Nanobody substitutions against a RelE/ParE family toxin

The starting design is a nanobody set against a type II toxin-antitoxin system RelE/ParE family toxin from Bacteroidota, possibly a single domain of it. Every structure and outcome described here comes from computation rather than measurement.

Target: MEYEIILHPEAEKEYLKACVWYEKKVVGLGHRFKNAVLEQLQLIKEKPEHYPVKKRNYRESNVDIFPYLVVYKVNKERGFIYIVSIFHTSKNPKKKYRT

Starting nanobody: QVQLQESGGGLVQAGDSLRLSCTTSGSSLSNYGMGWFRQAPGEEREFGASIGRLGLTYYADSVKGRFTISRDNAKNTVYLQMNSLKAEDTAVYYCAAVRSYSLTKLESYRYWGQGTQVTVSS

The predicted pose of the binder on its target:
């Protein structure tokens, strides 16, 4: 059975804010950022344990080209992957992990 | 309250392709995760494919690699491209909408179309 991705509401806000920010910088760049994030989420869904555990049960995966990390947890029993943040690498690293 | 209408079903031969459409009205497609489910006579309705608000897709193993779900929020339309059809794909295909998780569980979907028949002859 395929894992299902569930975004924390704050991770969704981070993602949407970044999409808008990049699109304001260059027309089409928000779309490129969206595609890069979706491709990374698809890779995580296919191989959720491929990417390293950094703290407790949190795993981190880079978004290709962009300075963002996908921070997530895997619930094997329920078949869910919880995306806790889509985090800009220049921000305070203590804000990566949510409760 | 969102209303869903499927179209594009019909009779085709094994190996053919067919594209189903689902149009939404009464609410914006952008508010929903969307799914295609199917039901053969005498069978339970089963998951086929779904697509989330952000564009992530999910497929039943029986259709993975052959079916592609997509959405066009500007046209309030979700598509199911069905390639390499088999007799086993014969069913009524239902479009469905959900506001929350899960995108793959039938019981999560609150809004349903009336269905469109797909018949694949060998």
């Amino acid at each position: 059975m395929e894992y299902e991705i569930i975004l924390h509401p704050e991770a969704e806000k981070e993602y949407l804010k970044a999409c808008v920010w990049y699109e304001k910088k260059v027309v089409g760049l928000g779309h490129r950022f969206k595609n890069a994030v979706l491709e990374q989420l698809q890779l995580i869904k296919e191989k959720p344990e491929h990417y390293p555990v950094k703290k407790r049960n949190y795993r981190e995966s880079n978004v290709d080209i962009f300075p963002y990390l996908v921070v997530y947890k895997v619930n094997k029993e329920r078949g869910f992957i919880y995306i806790v943040s889509i985090f800009h690498t220049s921000k305070n690293p203590k804000k990566k992990y949510r409760t | 309250q969102v209303q869903l209408q499927e179209s594009g079903g019909g009779l085709v031969q094994a190996g053919d392709s067919l594209r189903l459409s689902c149009t939404t009205s009464g609410s914006s497609l952008s508010n929903y995760g969307m799914g295609w489910f199917r039901q053969a006579p005498g069978e339970e309705r089963e998951f086929g494919a779904s697509i989330g608000r952000l564009g992530l897709t999910y497929y039943a193993d029986s259709v993975k690699g052959r079916f592609t779900i997509s959405r066009d929020n500007a046209k309030n339309t979700v598509y199911l491209q069905m390639n390499s059809l088999k007799a086993e794909d014969t069913a009524v295909y239902y479009c469905a909408a959900v506001r929350s998780y899960s995108l793959t569980k039938l019981e999560s979907y609150r809004y349903w179309g009336q269905g469109t028949q797909v018949t694949v002859s060998s």

Numbering is sequential along each chain, with no antibody scheme. The nanobody sits along the target strand running from E4 to L7 and against the neighboring helices. In CDR2, R53 forms a salt bridge with target E12, L54 rests against target L7 and Y15, and L56 meets target I5. Binder T57 and Y58 hydrogen-bond to target K45 and I5, respectively. From CDR3, Y101 covers target I6, while S102 and L103 hydrogen-bond to target E4. Framework K64 pairs with target E2.

Each trial alters the incumbent, the best design so far, and is compared with it. Substitutions always name binder residues.

1. Q: What do L54I and L56I do, where the leucines touch target L7 and Y15, and target I5, respectively?

A: The modelled interface improves, and this becomes the incumbent. I54 adds target E12 and L38 to its contacts and I56 adds target L41, though binder K64 loses its salt bridge. Isoleucine branches closer to the backbone, which probably fits this largely nonpolar patch more snugly.

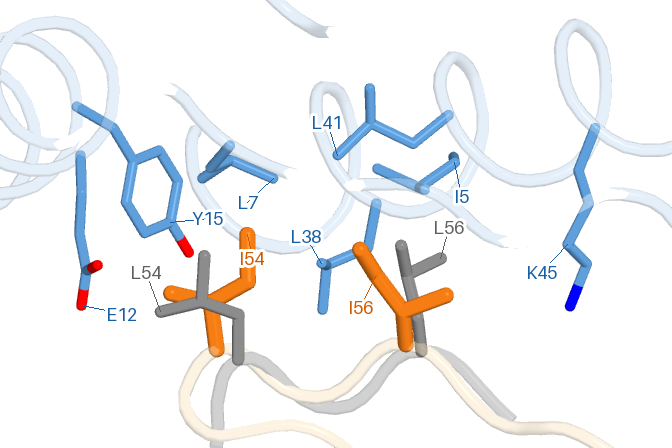
L54I and L56I near target I5, L7, Y15, L38 and L41, with old side chains gray, new ones orange and target residues blue. Only one of the repeated predictions is pictured each time, with dashes for its possible hydrogen bonds; the text counts only contacts that most of the models share.

2. Q: Binder I56 touches target I5 and L41, T57 bonds to target K45, Y101 to target L7 and L103 to target E4. What follows from I56S, T57R, Y101K and L103V?

A: Predicted affinity is far lower, and the variant has no reliable placement. Serine offers little to a nonpolar patch and arginine brings positive charge near target K45, but the causes cannot be separated.

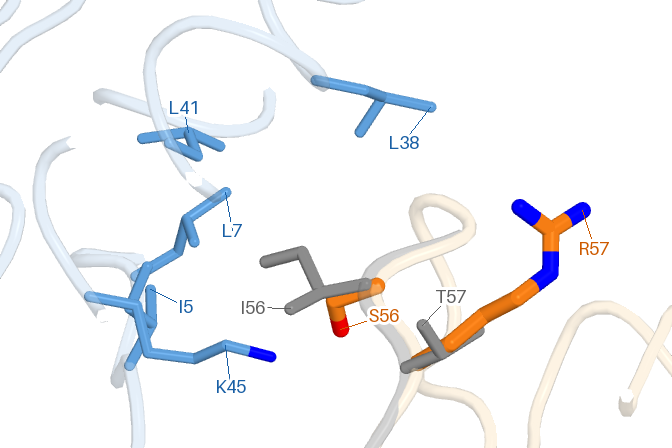
I56S and T57R, laid onto the earlier pose, near target I5, L41 and K45.

3. Q: How do I56W and Y58K fare? Binder I56 meets target I5 and L41; Y58 lies against target E2, E4 and K45 and bonds to the backbone of target I5.

A: The pair is computed to be strongly unfavorable, leaving the binding geometry uncertain. Tryptophan may be too bulky, and lysine gives up both the ring and the hydroxyl of Y58.

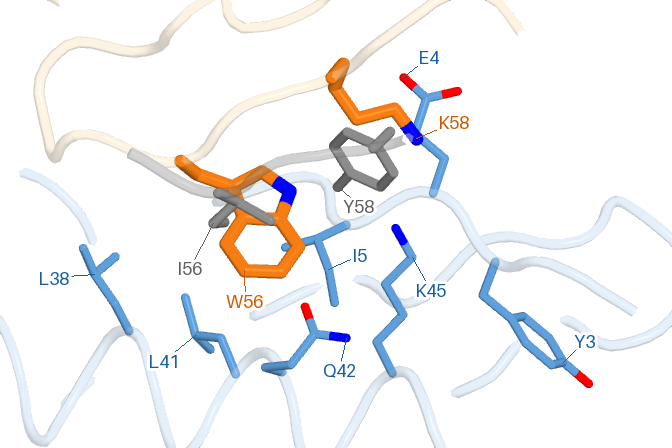
I56W and Y58K near target E4, I5, L41 and K45.

4. Q: What about I54F and Y58L, with I54 against target L7, E12, Y15 and L38, and Y58 bonded to the target strand?

A: The modelled interface deteriorates sharply, and no dependable pose emerges. Leucine cannot supply tyrosine's side-chain hydrogen bond, and a rigid ring may sit poorly at 54.

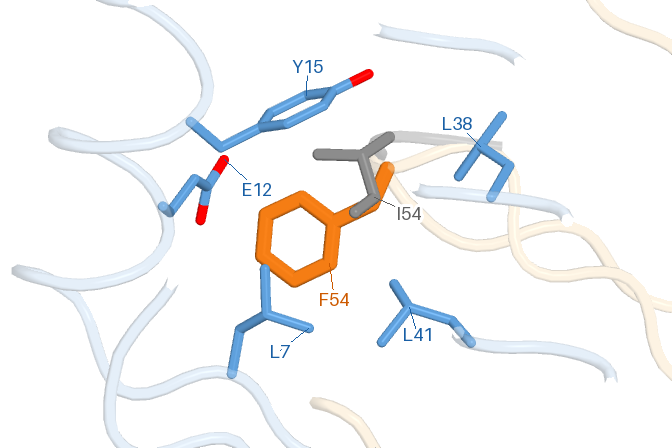
I54F, laid onto the earlier pose, near target L7, Y15 and L38.

5. Q: Binder R53 pairs with target E12 and Y58 bonds to target I5, while G55 and T104 graze target L38 and E4. What comes of R53D, G55L, Y58V and T104W?

A: Far lower predicted affinity, with no settled position on the target. Aspartate would face a like charge at target E12 and valine removes the tyrosine's bond; either could contribute, as could the added bulk elsewhere.

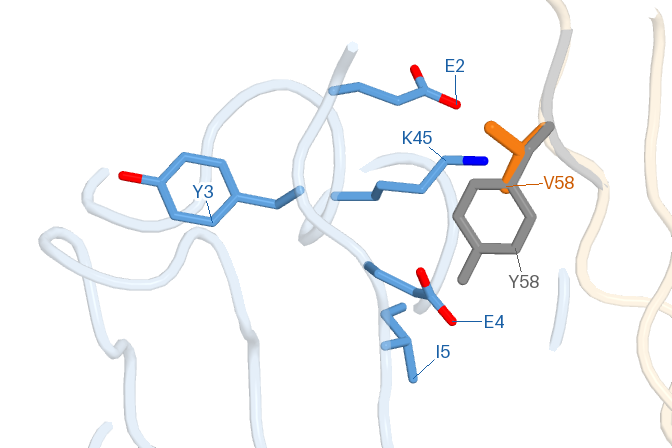
Y58V, laid onto the earlier pose, near target E4, I5 and K45.

6. Q: What happens with R53V, Y59H and S102R, replacing a salt bridge to target E12, a faint contact with target E2 and a hydrogen bond to target E4?

A: The combination is computed to be very unfavorable, and its placement is doubtful. Valine leaves target E12 without its polar partner, a plausible cost, though this says little about each substitution alone.

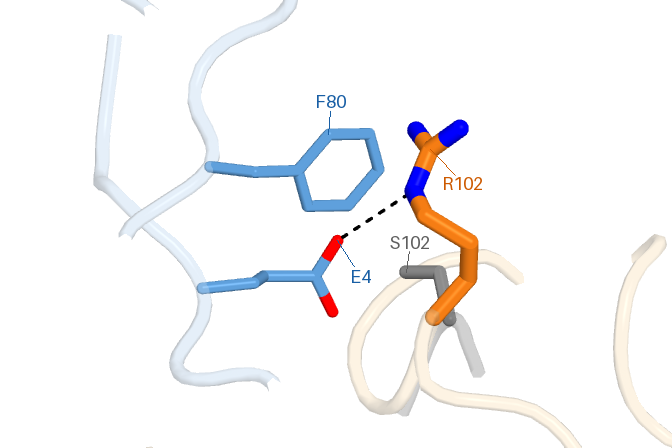
S102R near target E4 and F80.

7. Q: Binder I54 sits against target L7, E12, Y15 and L38, and Y101 covers target I6 while bonding to the backbone of target L7. What do I54F and Y101Q change?

A: Predicted affinity is much lower. F54 loses target L38, and Q101 only brushes target E4. Binder I56 picks up target L38 and K64 regains its salt bridge, but these apparently cannot offset the lost hold on the strand in this variant.

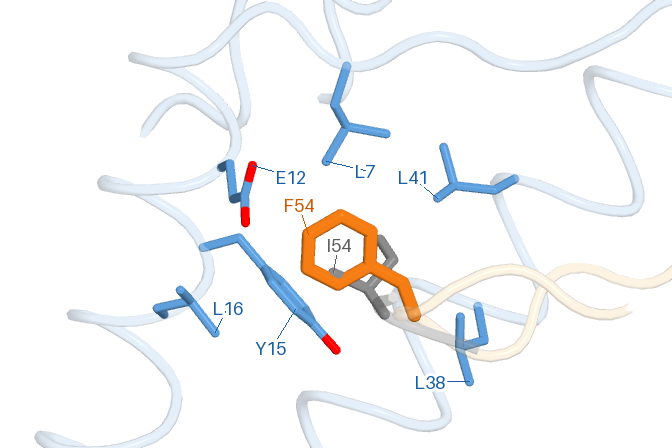
I54F near target L7, E12, Y15 and L38.

8. Q: What is the effect of R53I and I56A, where arginine pairs with target E12 and isoleucine touches target I5 and L41?

A: The modelled interface deteriorates severely, with no trustworthy pose. Isoleucine cannot bond to the glutamate, and alanine is probably too short to fill the space at 56.

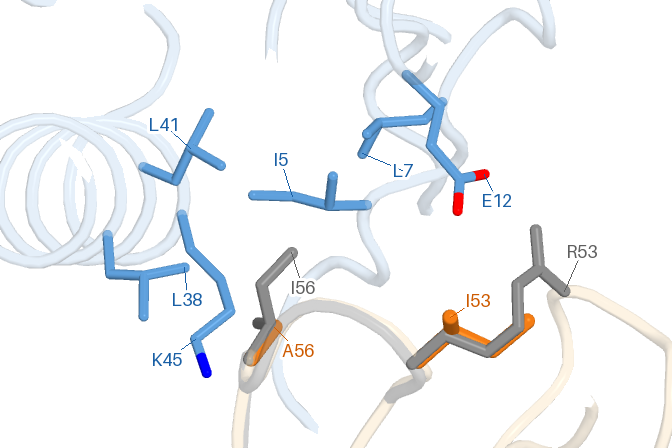
I56A and R53I, laid onto the earlier pose, near target I5, E12 and L41.

9. Q: How do I56L and Y59L compare, given that I56 reaches target I5 and L41 and Y59 skims target E2?

A: Predicted affinity is lower. L56 keeps target I5 but loses L41, L59 remains marginal, and binder Y101 slips off target I6. As in the starting design, leucine at 56 seems to miss the helix.

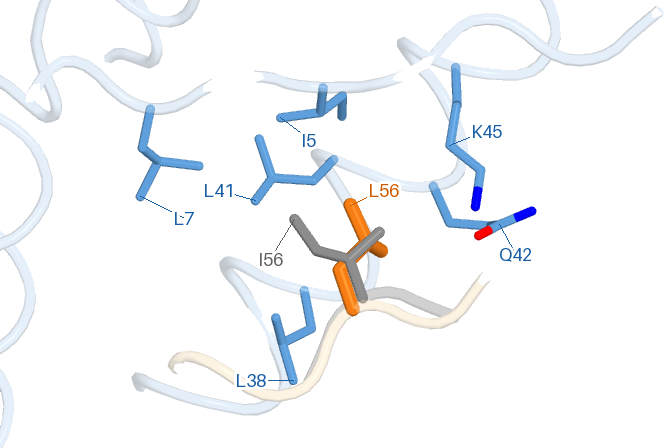
I56L near target I5, L38 and L41.

10. Q: Binder S30 in CDR1 has no steady contact, I54 lies in the patch around target L7 and Y15, and S102 bonds to target E4. What results from S30I, I54L and S102D?

A: The set is computed to be highly unfavorable and cannot be placed with confidence. Repulsion between aspartate and target E4 is a likely contributor, since leucine at 54 is compatible with the starting pose.

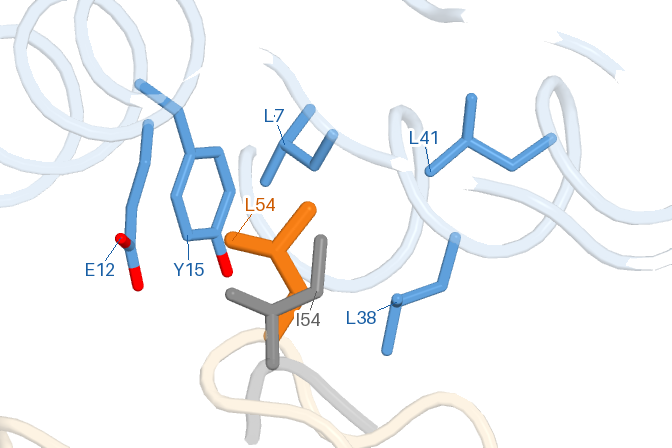
I54L near target L7, Y15 and L38.

11. Q: And I54L, I56Q and Y101F, where the isoleucines span target I5, L7, L38 and L41, and Y101 bonds to the backbone of target L7?

A: Predicted affinity is far lower, and the pose is unresolved. Glutamine puts a polar group in a greasy patch, while phenylalanine lacks a hydrogen-bonding tip; both may matter.

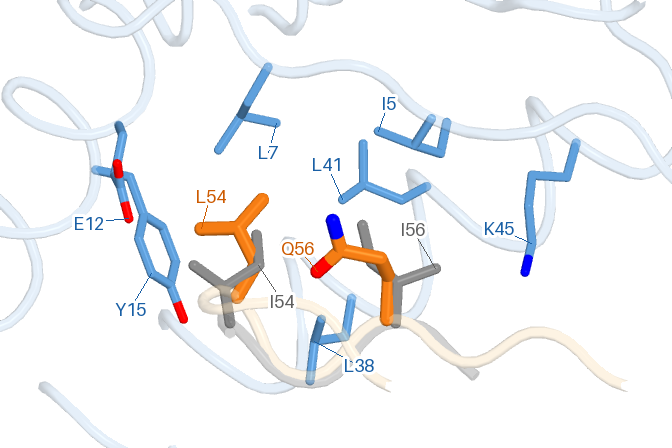
I54L and I56Q near target I5, L7, L38 and L41.

12. Q: What do I54L and Y101R bring, with I54 touching target L7, E12, Y15 and L38, and Y101 engaging target I6 and L7?

A: The modelled interface deteriorates. L54 retains only target L7 and Y15, and R101 trades the tyrosine's contacts for a glancing one with target E4. Both losses probably count.

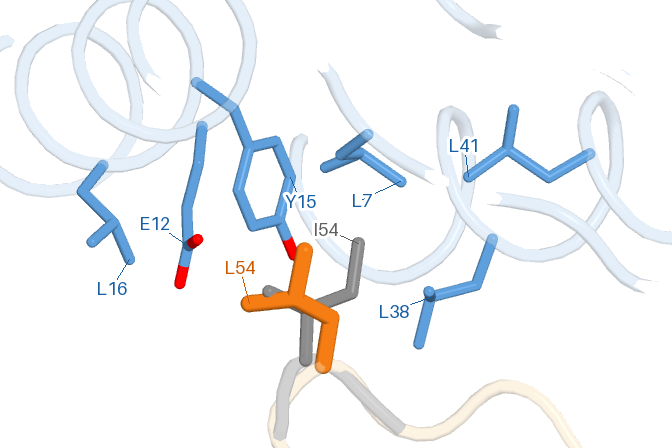
I54L near target L7, E12, Y15 and L38.

13. Q: Binder Y101 engages target I6 and L7, and T104 just reaches target E4. How do Y101R and T104D turn out?

A: They are computed to be strongly unfavorable, with no convincing placement. Arginine already missed the strand contacts in trial 12, and aspartate likely adds repulsion from target E4.

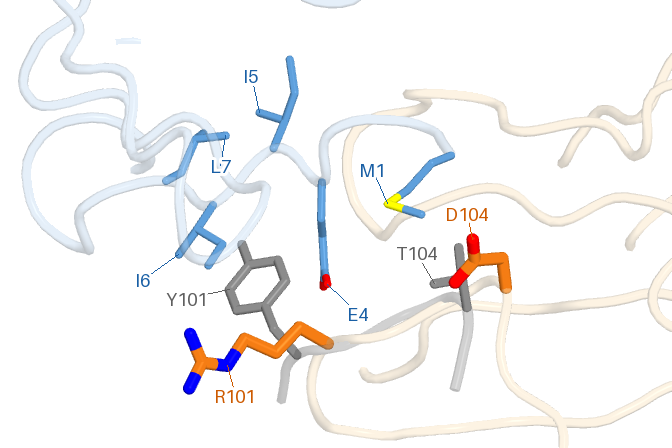
Y101R and T104D near target E4, I6 and L7.

14. Q: What follows from Y101Q, S102R and T104Y, where Y101 engages target I6 and L7, S102 bonds to target E4 and T104 grazes it?

A: Predicted affinity is higher, making this the incumbent. Q101 lies against target I6 and L7 and keeps the backbone bond. R102 forms a salt bridge with target E4 and touches F80, despite the like charge of target R78 nearby. Y104 bonds to target E2 and rests against E2 and E4. These residues plausibly complement the acidic end of the strand. Y101Q and S102R also appear in trials 7 and 6, so their value seems to depend on the accompanying substitutions.

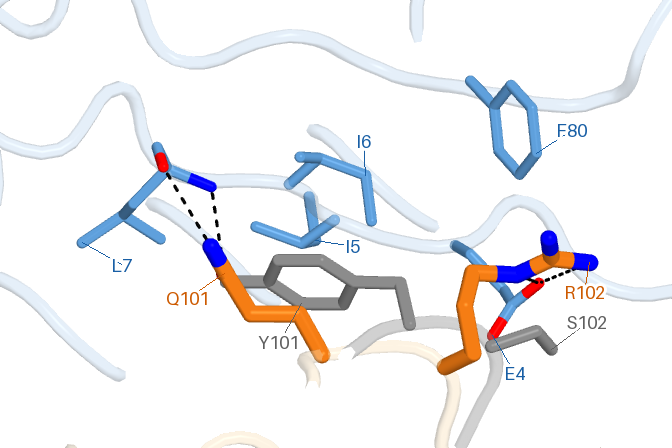
Y101Q and S102R near target E4, I6, L7 and F80.

15. Q: Binder R53 pairs with target E12, I56 now touches target I5, L41 and Q42, and L106 and S108 make no lasting contact. What comes of R53H, I56M, L106P and S108N?

A: The modelled interface improves, and all are carried into the new incumbent. H53 hydrogen-bonds to target E12 and lies against it. M56 adds target L38 and K45, probably because its long, flexible chain follows the helix surface. Binder R102 gains target I6 and a bond to the backbone of target R78 but leaves F80, and binder I54 leaves target E12. P106 and N108 stay off the target, so contacts cannot explain any role they have.

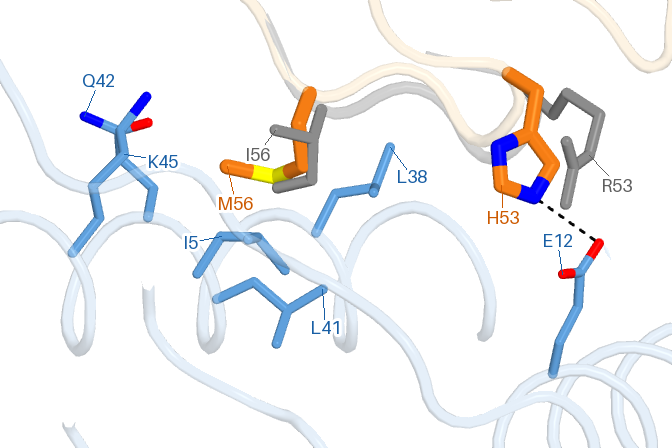
I56M and R53H near target I5, E12, L38, L41 and K45.

16. Q: What do M56T, R102Y and Y104R do? Binder M56 spans target I5 and the helix from L38 to K45, R102 bonds to target E4 and R78, and Y104 covers target M1, E2 and E4.

A: Predicted affinity is much lower. T56 touches only target I5, and Y102 rests on target I6 and F80 without arginine's polar bonds. R104 forms a salt bridge with target E2, but binder K64 loses its own. Shrunken helix contact and the lost pairing with target E4 are likely costs.

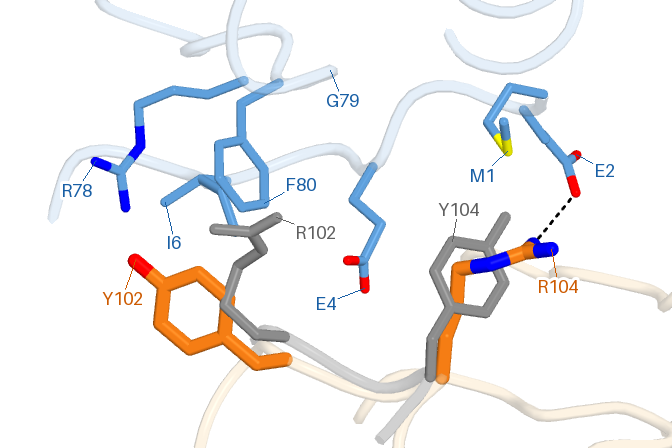
R102Y and Y104R near target E2, E4, I6 and F80.

17. Q: Binder M56 lies along the target helix, Y58 bonds to target I5 and L103 makes a backbone bond with target E4. What about M56F, Y58L and L103V?

A: The modelled interface deteriorates greatly, and the pose becomes uncertain. Phenylalanine may be too rigid to replace methionine, and leucine again removes the tyrosine's hydrogen bond.

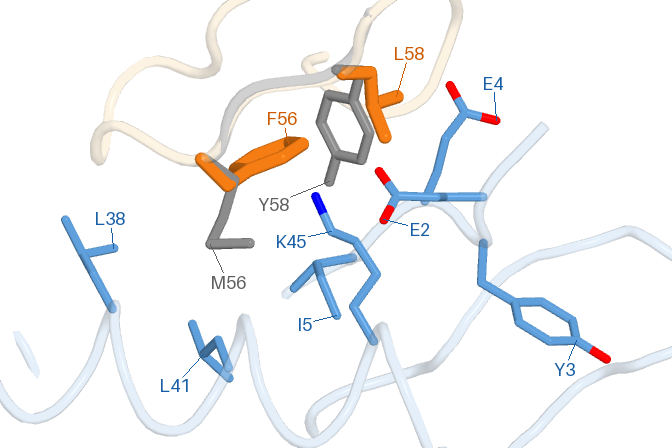
M56F and Y58L, laid onto the earlier pose, near target I5, L41 and K45.

18. Q: How do H53I, I54L, M56T and Q101F fare, where H53 and Q101 bond to target E12 and L7, and I54 and M56 share target L38?

A: Together they are computed to be very unfavorable, without a credible pose. Nonpolar side chains at 53 and 101 forfeit hydrogen bonds, and threonine probably falls short of the helix.

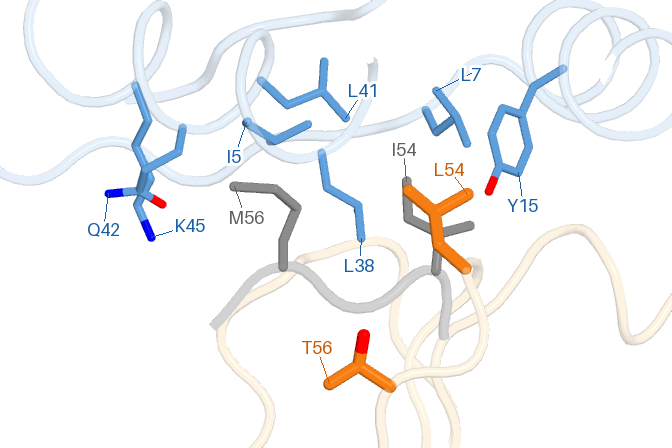
I54L and M56T near target I5, L7, L38 and L41.

19. Q: What results from I54L, R102F and Y104R, with I54 against target L7, Y15 and L38, R102 bonded to target E4 and R78, and Y104 over target M1, E2 and E4?

A: Predicted affinity is far lower. L54 gains target E12 and L16 but loses L38, and F102 touches only target I6. R104 pairs with target E2 but leaves M1. As in trial 16, this new salt bridge apparently cannot make up for the accompanying losses.

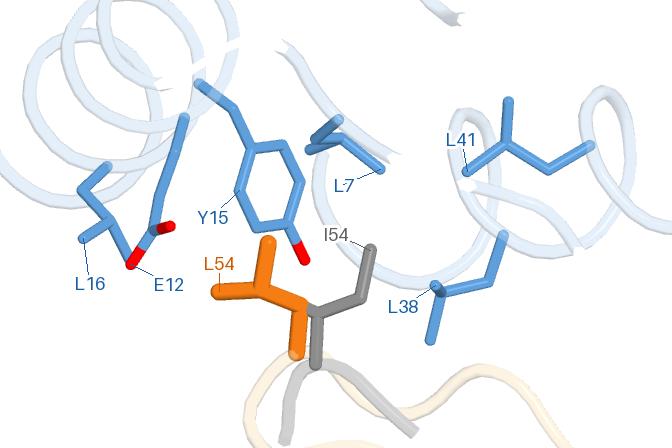
I54L near target L7, E12, Y15, L16 and L38.

The best design overall is that of trial 15, carrying R53H, L54I, L56M, Y101Q, S102R, T104Y, L106P and S108N. Its predicted affinity is far higher than the starting design's, and its interface is modelled with confidence.

Final nanobody: QVQLQESGGGLVQAGDSLRLSCTTSGSSLSNYGMGWFRQAPGEEREFGASIGHIGMTYYADSVKGRFTISRDNAKNTVYLQMNSLKAEDTAVYYCAAVRSQRLYKPENYRYWGQGTQVTVSS

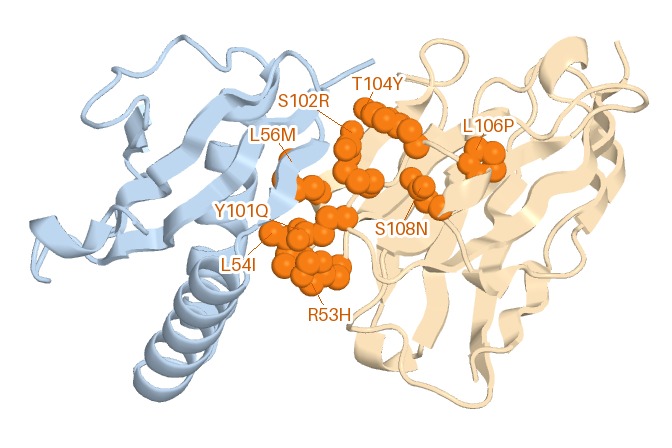
The final complex, with the target pale blue, the binder pale orange and side chains that differ from the start as orange spheres.

Although no substitution is tested alone, the predictions favor nonaromatic, hydrophobic side chains in the middle of CDR2: isoleucine at 54 against target L7, Y15 and L38, and methionine at 56 reaching from target I5 to the helix. Around these, they favor polar partners: histidine or arginine at 53 for target E12, and tyrosine at 58 for the backbone of target I5. In CDR3 they favor Q101, R102 and Y104 together along target E2 to L7, with the bonds from binder T57, K64 and L103 retained.

The predictions disfavor designs with small, polar or aromatic residues at 56, phenylalanine at 54, nonpolar residues at 53 or loss of Y58. They also weigh against aromatic replacements for R102, and against aspartate at 53, 102 or 104, where it would face the target's glutamates.